The binder covers an exposed β-strand of a PARP catalytic domain-containing protein from Polyporales, together with the loops and helices around it. This surface offers backbone groups for hydrogen bonding, hydrophobic side chains and several charges. All structures and outcomes here are computed, so every statement about binding is a prediction from a modeled interface, not a measurement.

Target sequence: MSGRPVAEQFVGGWKHPTSKPTVVKIWRVCCEKAHNDKFSRYKLAVERRTNLPGGNSHRRWHGTARACLLGDNEQEMALCLSPSCSLCGILRSSFQVSLAGRATAFQRFGRGIYASATSSKANDYVQEIGGSPYRAMLLNDVVVGNGKKMFNDDLSLTQPPSGFDSVLGEPGGGSLNYDETVVYRNDAIRPMFLIIYRS

Starting design, a 75-residue minibinder: DSVVLVDLDDFMRMFEKLEDEIDAEEFEKALKNGGSFKMEDIRKEAKEEYGLTDEQADQFMEEFKSEFRSSLKKR

Structure prediction before any mutation:
């Protein structure tokens, strides 16, 4: 009952043909009650509508920019206030779809919040701009519900296709090499763990 | 404003300690009564170990209770 299952998920999800990462530290994220309540209400609502246990929720990786040293050791546990630290912003306010559309980068399934079962895929989005010798990544609980399997891009999406709760970008036979899970609501995802690692 | 990071091994140690000391019926009674001495002991331990404010300790306890409640449901 230690951090081993989370570390095993991280290393086991490292599918890129690169050196395996070394886990340095794992933190449990204790979010604000208001954000947890919104997530729980959405999760229950999806479960009731779909009859899928837990609303078909899954733990998925998300890489982002860290402009500080948050999580590197027991002395670095306070969130920073830098507007360039997306990691601290997510931990403070949870995920926001409105922030996903501010970048100029192309998003394969439009304007949503992207996560992956593949930790090495999420690692592609990690940016360490605050001088840490380590990298940081979030493992999140994601309400997939009825996910629409998609093999090809649809850059126009601002919500899931009609009748679905999320998009599941699938590798094999299309434009993707690794999976993506995309949600289009702030309350469909919450952070659970912060993983500090070397890659 | 009140988000907390807790070392996962410490979190799980405290969780297992409570699981060993309290059953589902006792937990449900404690939730109705606004807590128990056993839950207050966990809150105090976390607050002291992590230097938490009262607001932060409350956020820790909400996450902790949520985890415990999920473990008691018919899986």
């Amino acid at each position: 009952m230690s951090g081993r299952p989370v570390a095993e998920q991280f290393v086991g999800g490292w599918k890129h043909p690169t050196s395996k990462p070394t886990v340095v530290k794992i933190w449990r994220v204790c979010c604000e009650k208001a954000h947890n309540d919104k997530f729980s209400r959405y999760k229950l609502a999806v479960e009731r509508r779909t009859n899928l246990p837990g609303g078909n929720s899954h733990r998925r990786w998300h890489g982002t920019a860290r402009a500080c040293l948050l999580g590197d050791n027991e002395q670095e546990m306070a969130l920073c206030l830098s507007p360039s630290c997306s990691l601290c912003g997510i931990l403070r306010s949870s995920f926001q779809v409105s922030l996903a559309g501010r970048a100029t980068a192309f998003q394969r399934f439009g304007r949503g919040i992207y996560a992956s079962a593949t930790s090495s895929k999420a690692n592609d989005y990690v940016q360490e701009i605050g001088g840490s010798p380590y990298r940081a990544m979030l493992l999140n609980d994601v309400v997939v519900g009825n996910g629409k399997k998609m093999f090809n891009d649809d850059l126009s999406l601002t919500q899931p296709p009609s009748g679905f709760d999320s998009v599941l970008g699938e590798p094999g036979g299309g434009s993707l090499n690794y999976d993506e899970t995309v949600v289009y609501r702030n309350d469909a995802i919450r952070p659970m763990f912060l993983i500090i690692y070397r890659s | 404003d009140s988000v907390v990071l807790v070392d996962l091994d410490d979190f799980m140690r405290m969780f297992e300690k409570l699981e060993d000391e309290i059953d589902a019926e006792e937990f449900e009674k404690a939730l109705k009564n606004g807590g128990s001495f056993k839950m207050e002991d966990i809150r105090k331990e976390a607050k002291e170990e992590y230097g938490l404010t009262d607001e932060q300790a409350d956020q820790f306890m909400e996450e902790f209770k949520s985890e415990f409640r999920s473990s008691l449901k018919k899986r």

In the starting model, the binder's first strand pairs with the target's: binder V4, V6 and L8 make backbone hydrogen bonds to target C30, R28 and I26, respectively. Binder L5 rests against target W27, V29 and L70, while binder L8 reaches target G3, V6 and F193. Binder D7 forms a salt bridge with target K25. From the fourth helix, binder E63 pairs with target R28 and R190, and binder E67 with R28. All mutations are in the binder, and each variant is built on and compared with the best design so far.

M61I is predicted to bind worse. Neither side chain at this fourth-helix position has steady contact with the target. Nearby, however, binder Q59 loses its contacts with target E32 and the K33 backbone, and binder E63 leaves target C30, as other contacts form. The β-branched isoleucine may alter how the helix sits.

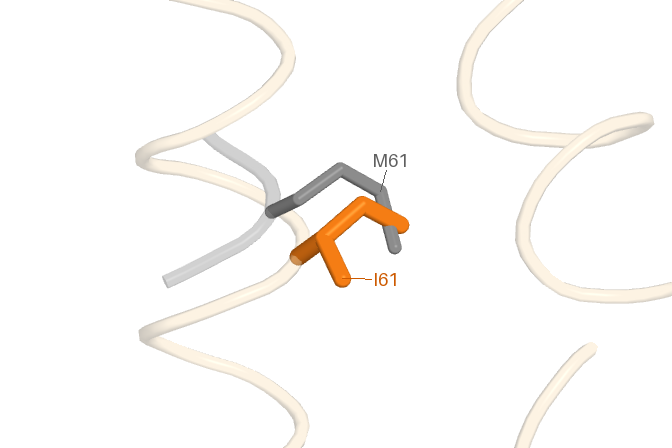
M61I, with the old binder laid onto the new pose and no target residue near enough to draw; in close-ups the old side chain is gray, the new one orange and target residues blue. Only one of the repeated predictions is pictured each time, with dashes for its possible hydrogen bonds; the description keeps to bonds found in a majority of the models.

V3I+D9T+F11Y+E16R leaves predicted binding about the same. In the binder's N-terminal loop, isoleucine 3 settles against target C31 and L79, which valine only grazed. In the first helix, tyrosine 11 lies against target R28 as phenylalanine did, and the new residues at 9 and 16 make no lasting contact.

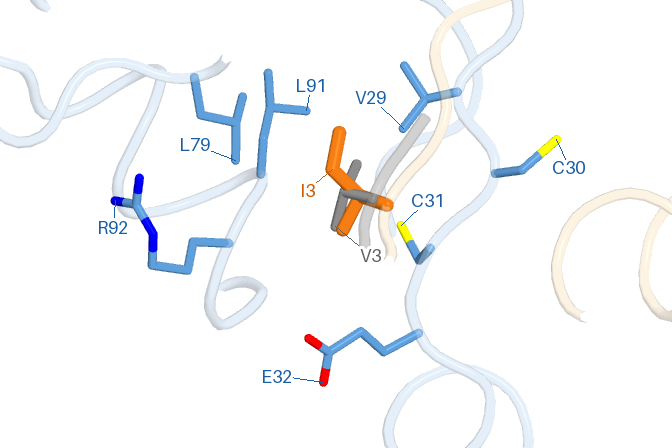
V3I with target V29, C30, C31, E32, L79, L91 and R92.

V3A+E16Q+Y50F+E63A is computed to be neutral. Alanine 3 sits against target L91 and makes a backbone hydrogen bond with it. Alanine 63 still touches target C30 but gives up the salt bridges to target R28 and R190 and a hydrogen bond to N36. Position 50, in the third helix, loses target M77, and position 16 stays clear of the interface. Gains and losses may cancel.

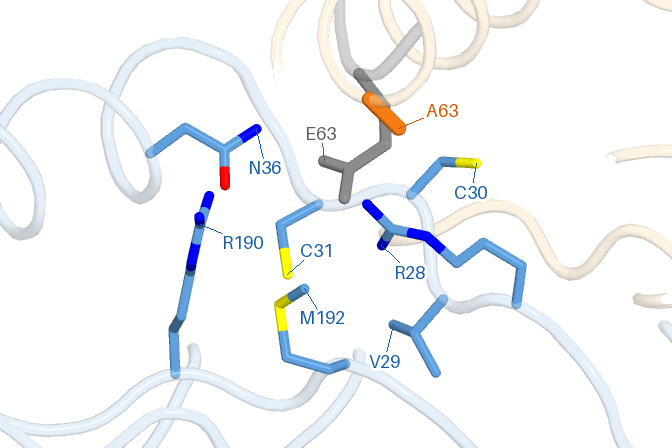
E63A with target R28, V29, C30, C31, N36, R190 and M192.

S2G+V3A+E63A+S66E is predicted to bind better and becomes the best design so far. The two alanines behave as in the previous variant. Now the backbone of glycine 2 also hydrogen-bonds to target E32, and binder Q59 trades target K33 for the C30 backbone. Glutamate 66, replacing a serine with no steady contact, forms a salt bridge with target R190. Restoring an acidic partner for that arginine plausibly helps, although no mutation here is tested alone.

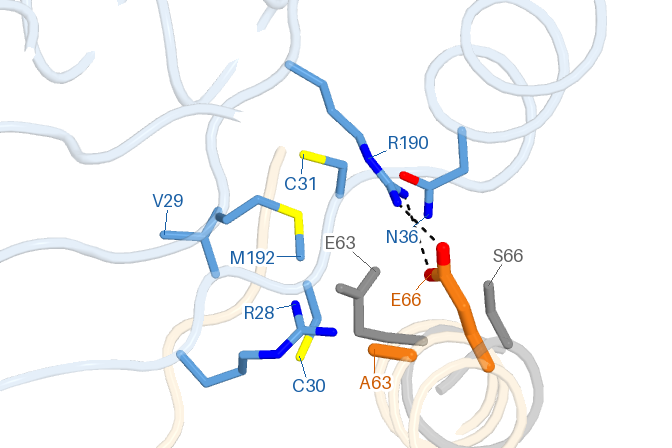
E63A and S66E with target R28, V29, C30, C31, N36, R190 and M192.

With F64I, the design is more likely to bind, by the model, and this mutation is carried forward with the previous four. Neither residue at this fourth-helix position is in steady contact with the target. The salt bridge to target R28 passes from binder E67 to E66, which now engages both R28 and R190. Repacking within the binder may position the helix better, but that is an inference.

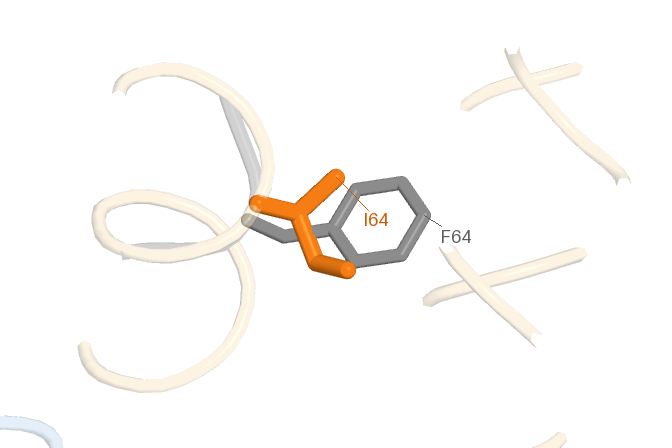
F64I, with no target residue near enough to draw.

L5I+V6I+D9N+Q59M makes no appreciable difference to predicted binding. On the binder's strand, isoleucine 5 keeps target W27 and L70 while exchanging V29 for M77, and isoleucine 6 stays paired with target R28. Asparagine 9 preserves the hydrogen bond that aspartate now makes to the target G3 backbone. Methionine 59 replaces a hydrogen bond to target C30 with packing, and binder A3 loses its bond to target L91.

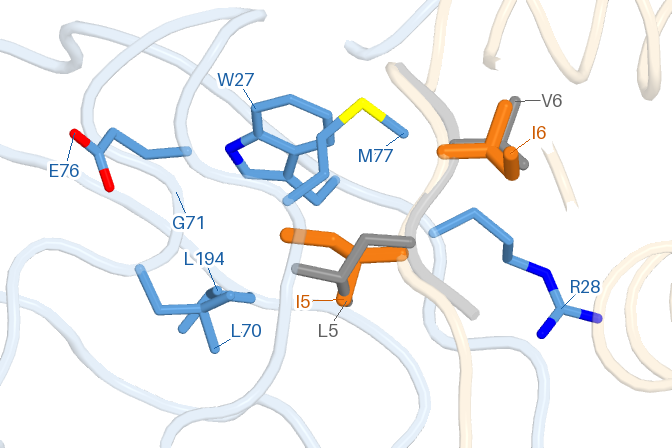
L5I and V6I with target W27, R28, L70, G71, E76, M77 and L194.

A3L+V4I+M12A+E16L is computed to be strongly unfavorable. Leucine 3 reaches target C31, L79 and L91 but loses the backbone hydrogen bond to L91. Isoleucine 4 stays paired with target C30, alanine 12 touches target S2 as methionine did, and leucine 16 finds no partner. Binder D7 slips off target W27, and binder Y50 off M77. The added bulk near the strand's start may displace the binder, though the mutations cannot be separated here.

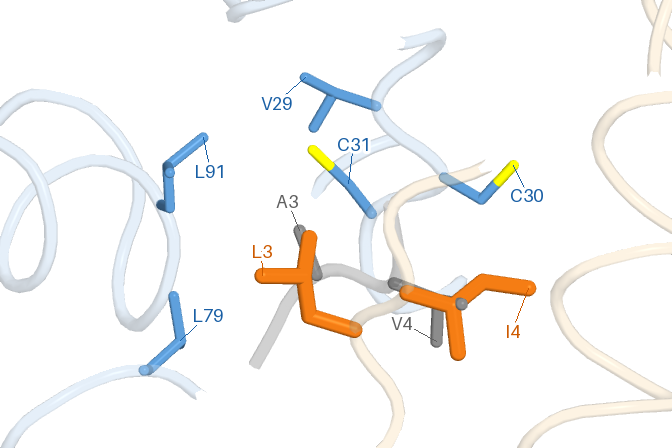
A3L and V4I with target V29, C30, C31, L79 and L91.

A3Y+V4I+D9S+E67R is predicted to bind far worse. Tyrosine 3 keeps the backbone bond to target L91, extends to V29, C31, R92 and P191, and hydrogen-bonds to H35 and S94. Isoleucine 4 remains paired with target C30. However, serine 9 loses target G3, binder Y50 loses target M77, and binder Q59 loses its bond to C30. Arginine 67 brings positive charge to a position that bordered target R28, which may hurt. The tyrosine's extensive contacts do not rescue the combination.

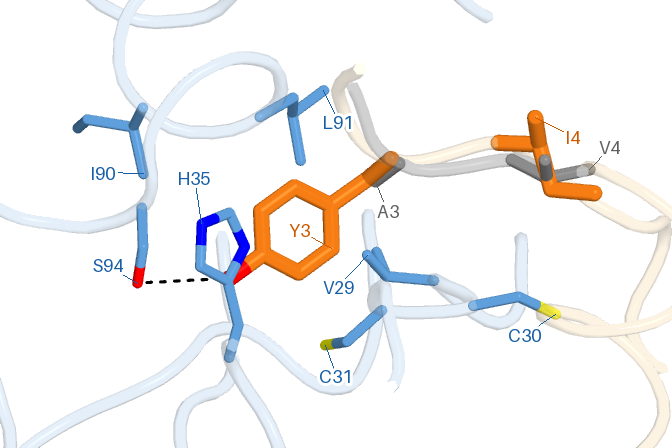
A3Y and V4I with target V29, C30, C31, H35, I90, L91 and S94.

A3L alone makes the design less likely to bind, by the model. Leucine touches target L79 and L91, but the backbone bond to L91 again disappears, as does the contact between binder Y50 and target M77. Alanine probably lets the loop approach more closely. The loss is smaller than for A3L+V4I+M12A+E16L, suggesting that the other mutations there add to the cost.

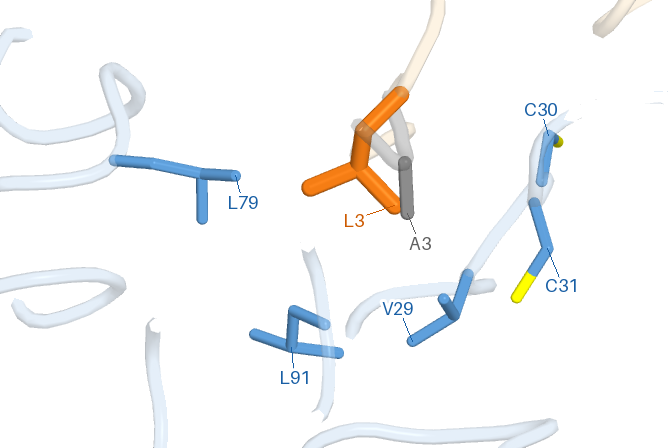
A3L with target V29, C30, C31, L79 and L91.

For A3I+F11L+Q59W+E67D, predicted binding is worse. Isoleucine 3 contacts target V29, L79 and L91 without the backbone bond. Tryptophan 59 lies along target C31, E32 and K33 but lacks glutamine's hydrogen bond to C30. Leucine 11 maintains contact with target R28, and aspartate 67 gains a salt bridge to it. The lost hydrogen bonds may outweigh that gain.

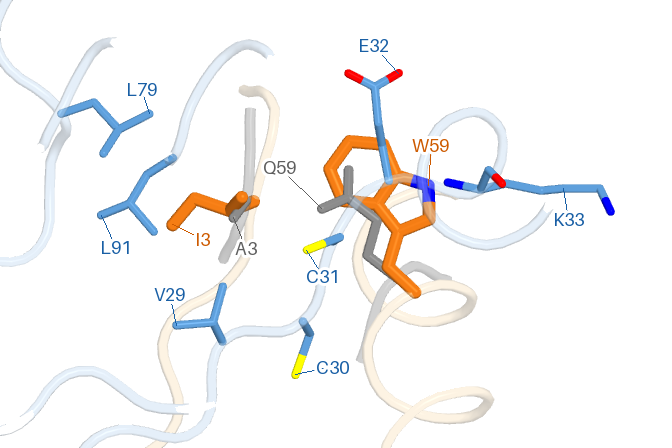
A3I and Q59W with target V29, C30, C31, E32, K33, L79 and L91.

V6I is computed to be neutral. This position holds target R28 through its backbone, and both β-branched residues suit a strand, so the pairing survives and the extra carbon adds no contact.

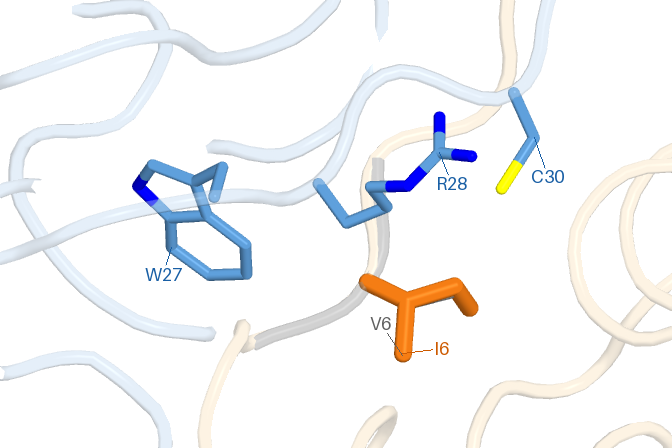
V6I with target W27, R28 and C30.

Under K74A, the design is about as likely to bind, by the model. The position lies near the binder's C-terminus, where neither lysine nor alanine engages the target.

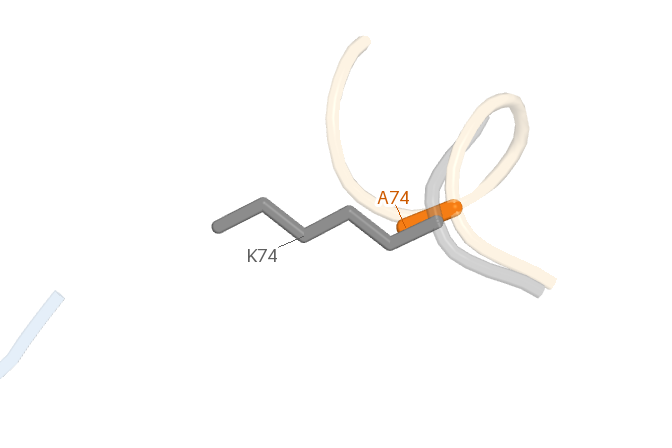
K74A, with no target residue near enough to draw.

D7P is predicted to bind about equally well. Proline gives up the salt bridge to target K25 but nestles against target K25, W27 and E74, and binder D10 moves near the like-charged E74. Because the strand pairs through the flanking positions 6 and 8, proline's missing amide hydrogen probably matters little. The salt bridge appears replaceable.

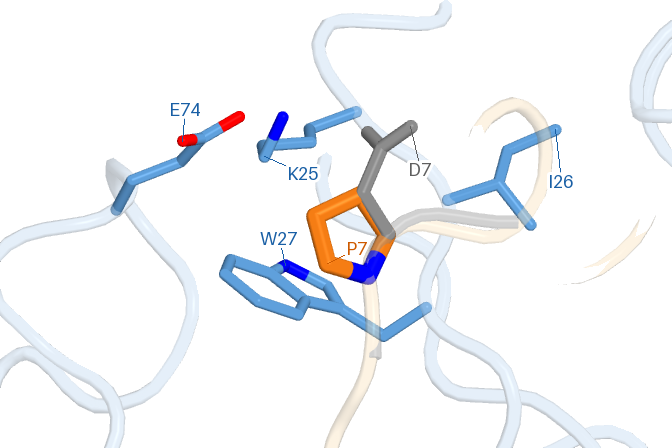
D7P with target K25, I26, W27 and E74.

R69L produces no real change in predicted binding. Neither residue at this fourth-helix position holds a contact with the target, and a new hydrogen bond from binder E16 to the target M1 backbone brings no evident benefit.

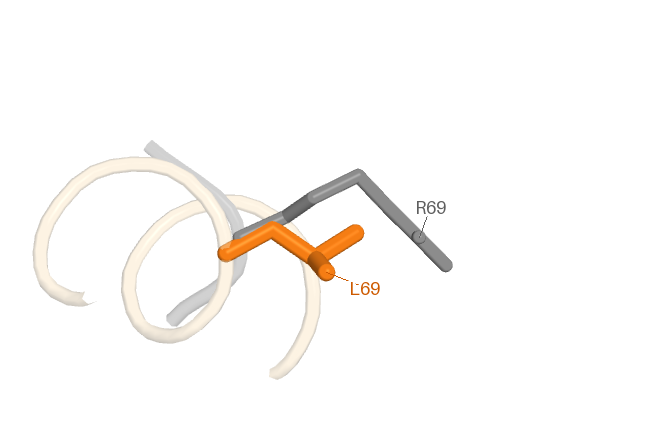
R69L, with no target residue near enough to draw.

E16D is computed to be neither favorable nor unfavorable. Glutamate has no steady partner, and the shorter aspartate keeps the charge while only brushing target M1, at the edge of the site.

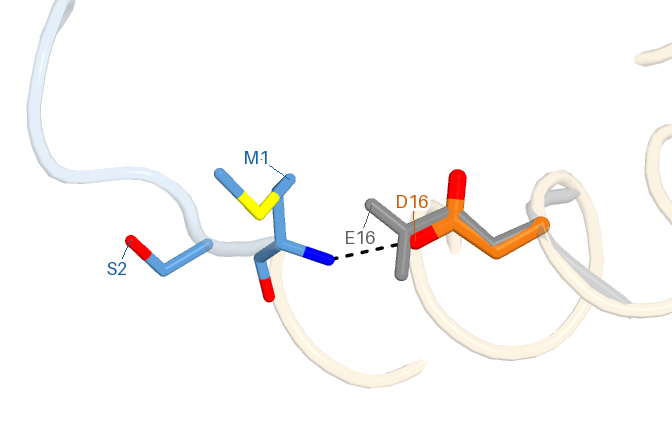
E16D with target M1 and S2.

L5H+L8K+F11L+Q59E is far less likely to bind, by the model, and cannot be placed reliably on the target, so its contacts are unknown. Previously, binder L5 covered target W27, V29 and L70, and binder L8 sat among target G3, V6, I26, R28 and F193. Polar histidine and charged lysine would suit these largely hydrophobic patches poorly. Glutamate 59 would also face the acidic target E32, and leucine 11 would offer target R28 less surface. Losing L5 and L8 is a plausible cause, but neither change is isolated.

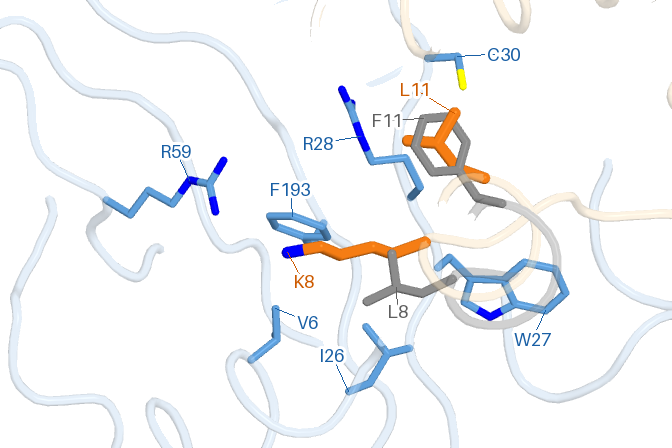
L8K and F11L, with the variant laid onto the earlier design's pose, beside target V6, I26, W27, R28, C30, R59 and F193.

F11M+M12I+E16R+F60L is computed to be unfavorable. Methionine 11 loses target R28, and isoleucine 12 leaves target S2 to graze G3. Arginine 16 and leucine 60 make only glancing contact, with target S2 and C30, respectively. Binder L8 also loses target G3, and binder Q59 its hold on target C30 and E32. Both helices may sit less snugly, despite new contacts from binder L5 and E55.

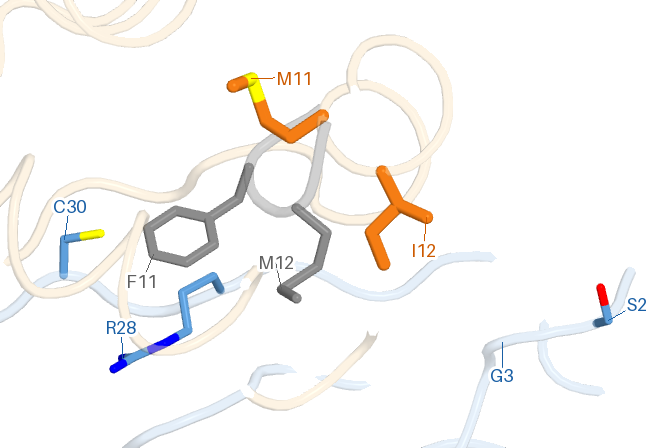
M12I and F11M with target S2, G3, R28 and C30.

D1Y+A3Q+F11L+E66Y is predicted to bind worse. Tyrosine 1 removes a like-charge encounter with target E32. Glutamine 3 keeps the bond to target L91 and adds one to the E32 backbone, and leucine 11 still meets target R28. Tyrosine 66 contacts target D141 and M192 but forfeits the salt bridges to R28 and R190, while binder Y50 leaves target M77. Leaving the arginines unpaired is a likely cost, although it is not tested separately.

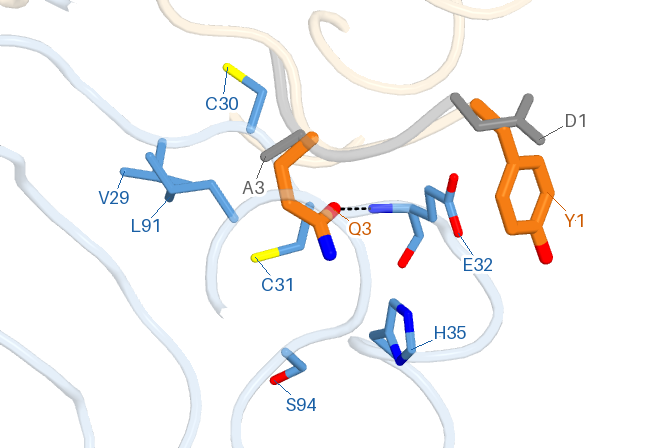
A3Q and D1Y with target V29, C30, C31, E32, H35, L91 and S94.

The best design overall carries S2G+V3A+E63A+F64I+S66E. It is predicted to bind far better than the starting design, and its modeled interface is confident.

Final sequence: DGAVLVDLDDFMRMFEKLEDEIDAEEFEKALKNGGSFKMEDIRKEAKEEYGLTDEQADQFMEAIKEEFRSSLKKR

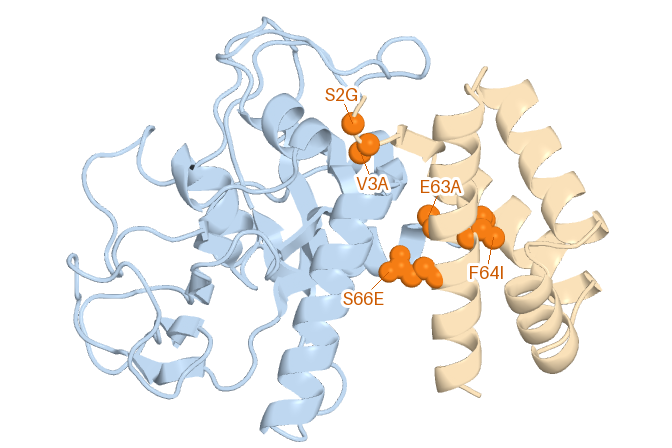
The final complex, with the target pale blue, the binder pale orange and the side chains that differ from the start as orange spheres.

Against this target, the predictions favor a binder strand whose positions 4, 6 and 8 pair with the backbone of target C30, R28 and I26. They favor hydrophobic side chains at binder 5, over target W27 and L70, and at binder 8, beside target I26 and F193, with a bulky residue such as phenylalanine at 11 against target R28. Ahead of the strand, the preferred loop has glycine at 2 and alanine at 3, close to target E32 and L91. In the fourth helix, the favored arrangement combines alanine at 63, isoleucine at 64 and glutamate at 66 facing target R28 and R190. Of the retained mutations, only F64I shows a predicted benefit on its own.

Single conservative changes at binder 6 and 16, proline at 7 and the replacements tried at 69 and 74 are computed to be tolerated. The predictions argue against leucine at 3 and isoleucine at 61. Less directly, from combined mutations, they argue against other large residues in place of A3, polar residues at 5 and 8, and removing the acid at 66. Added side-chain contacts do not by themselves improve predicted binding.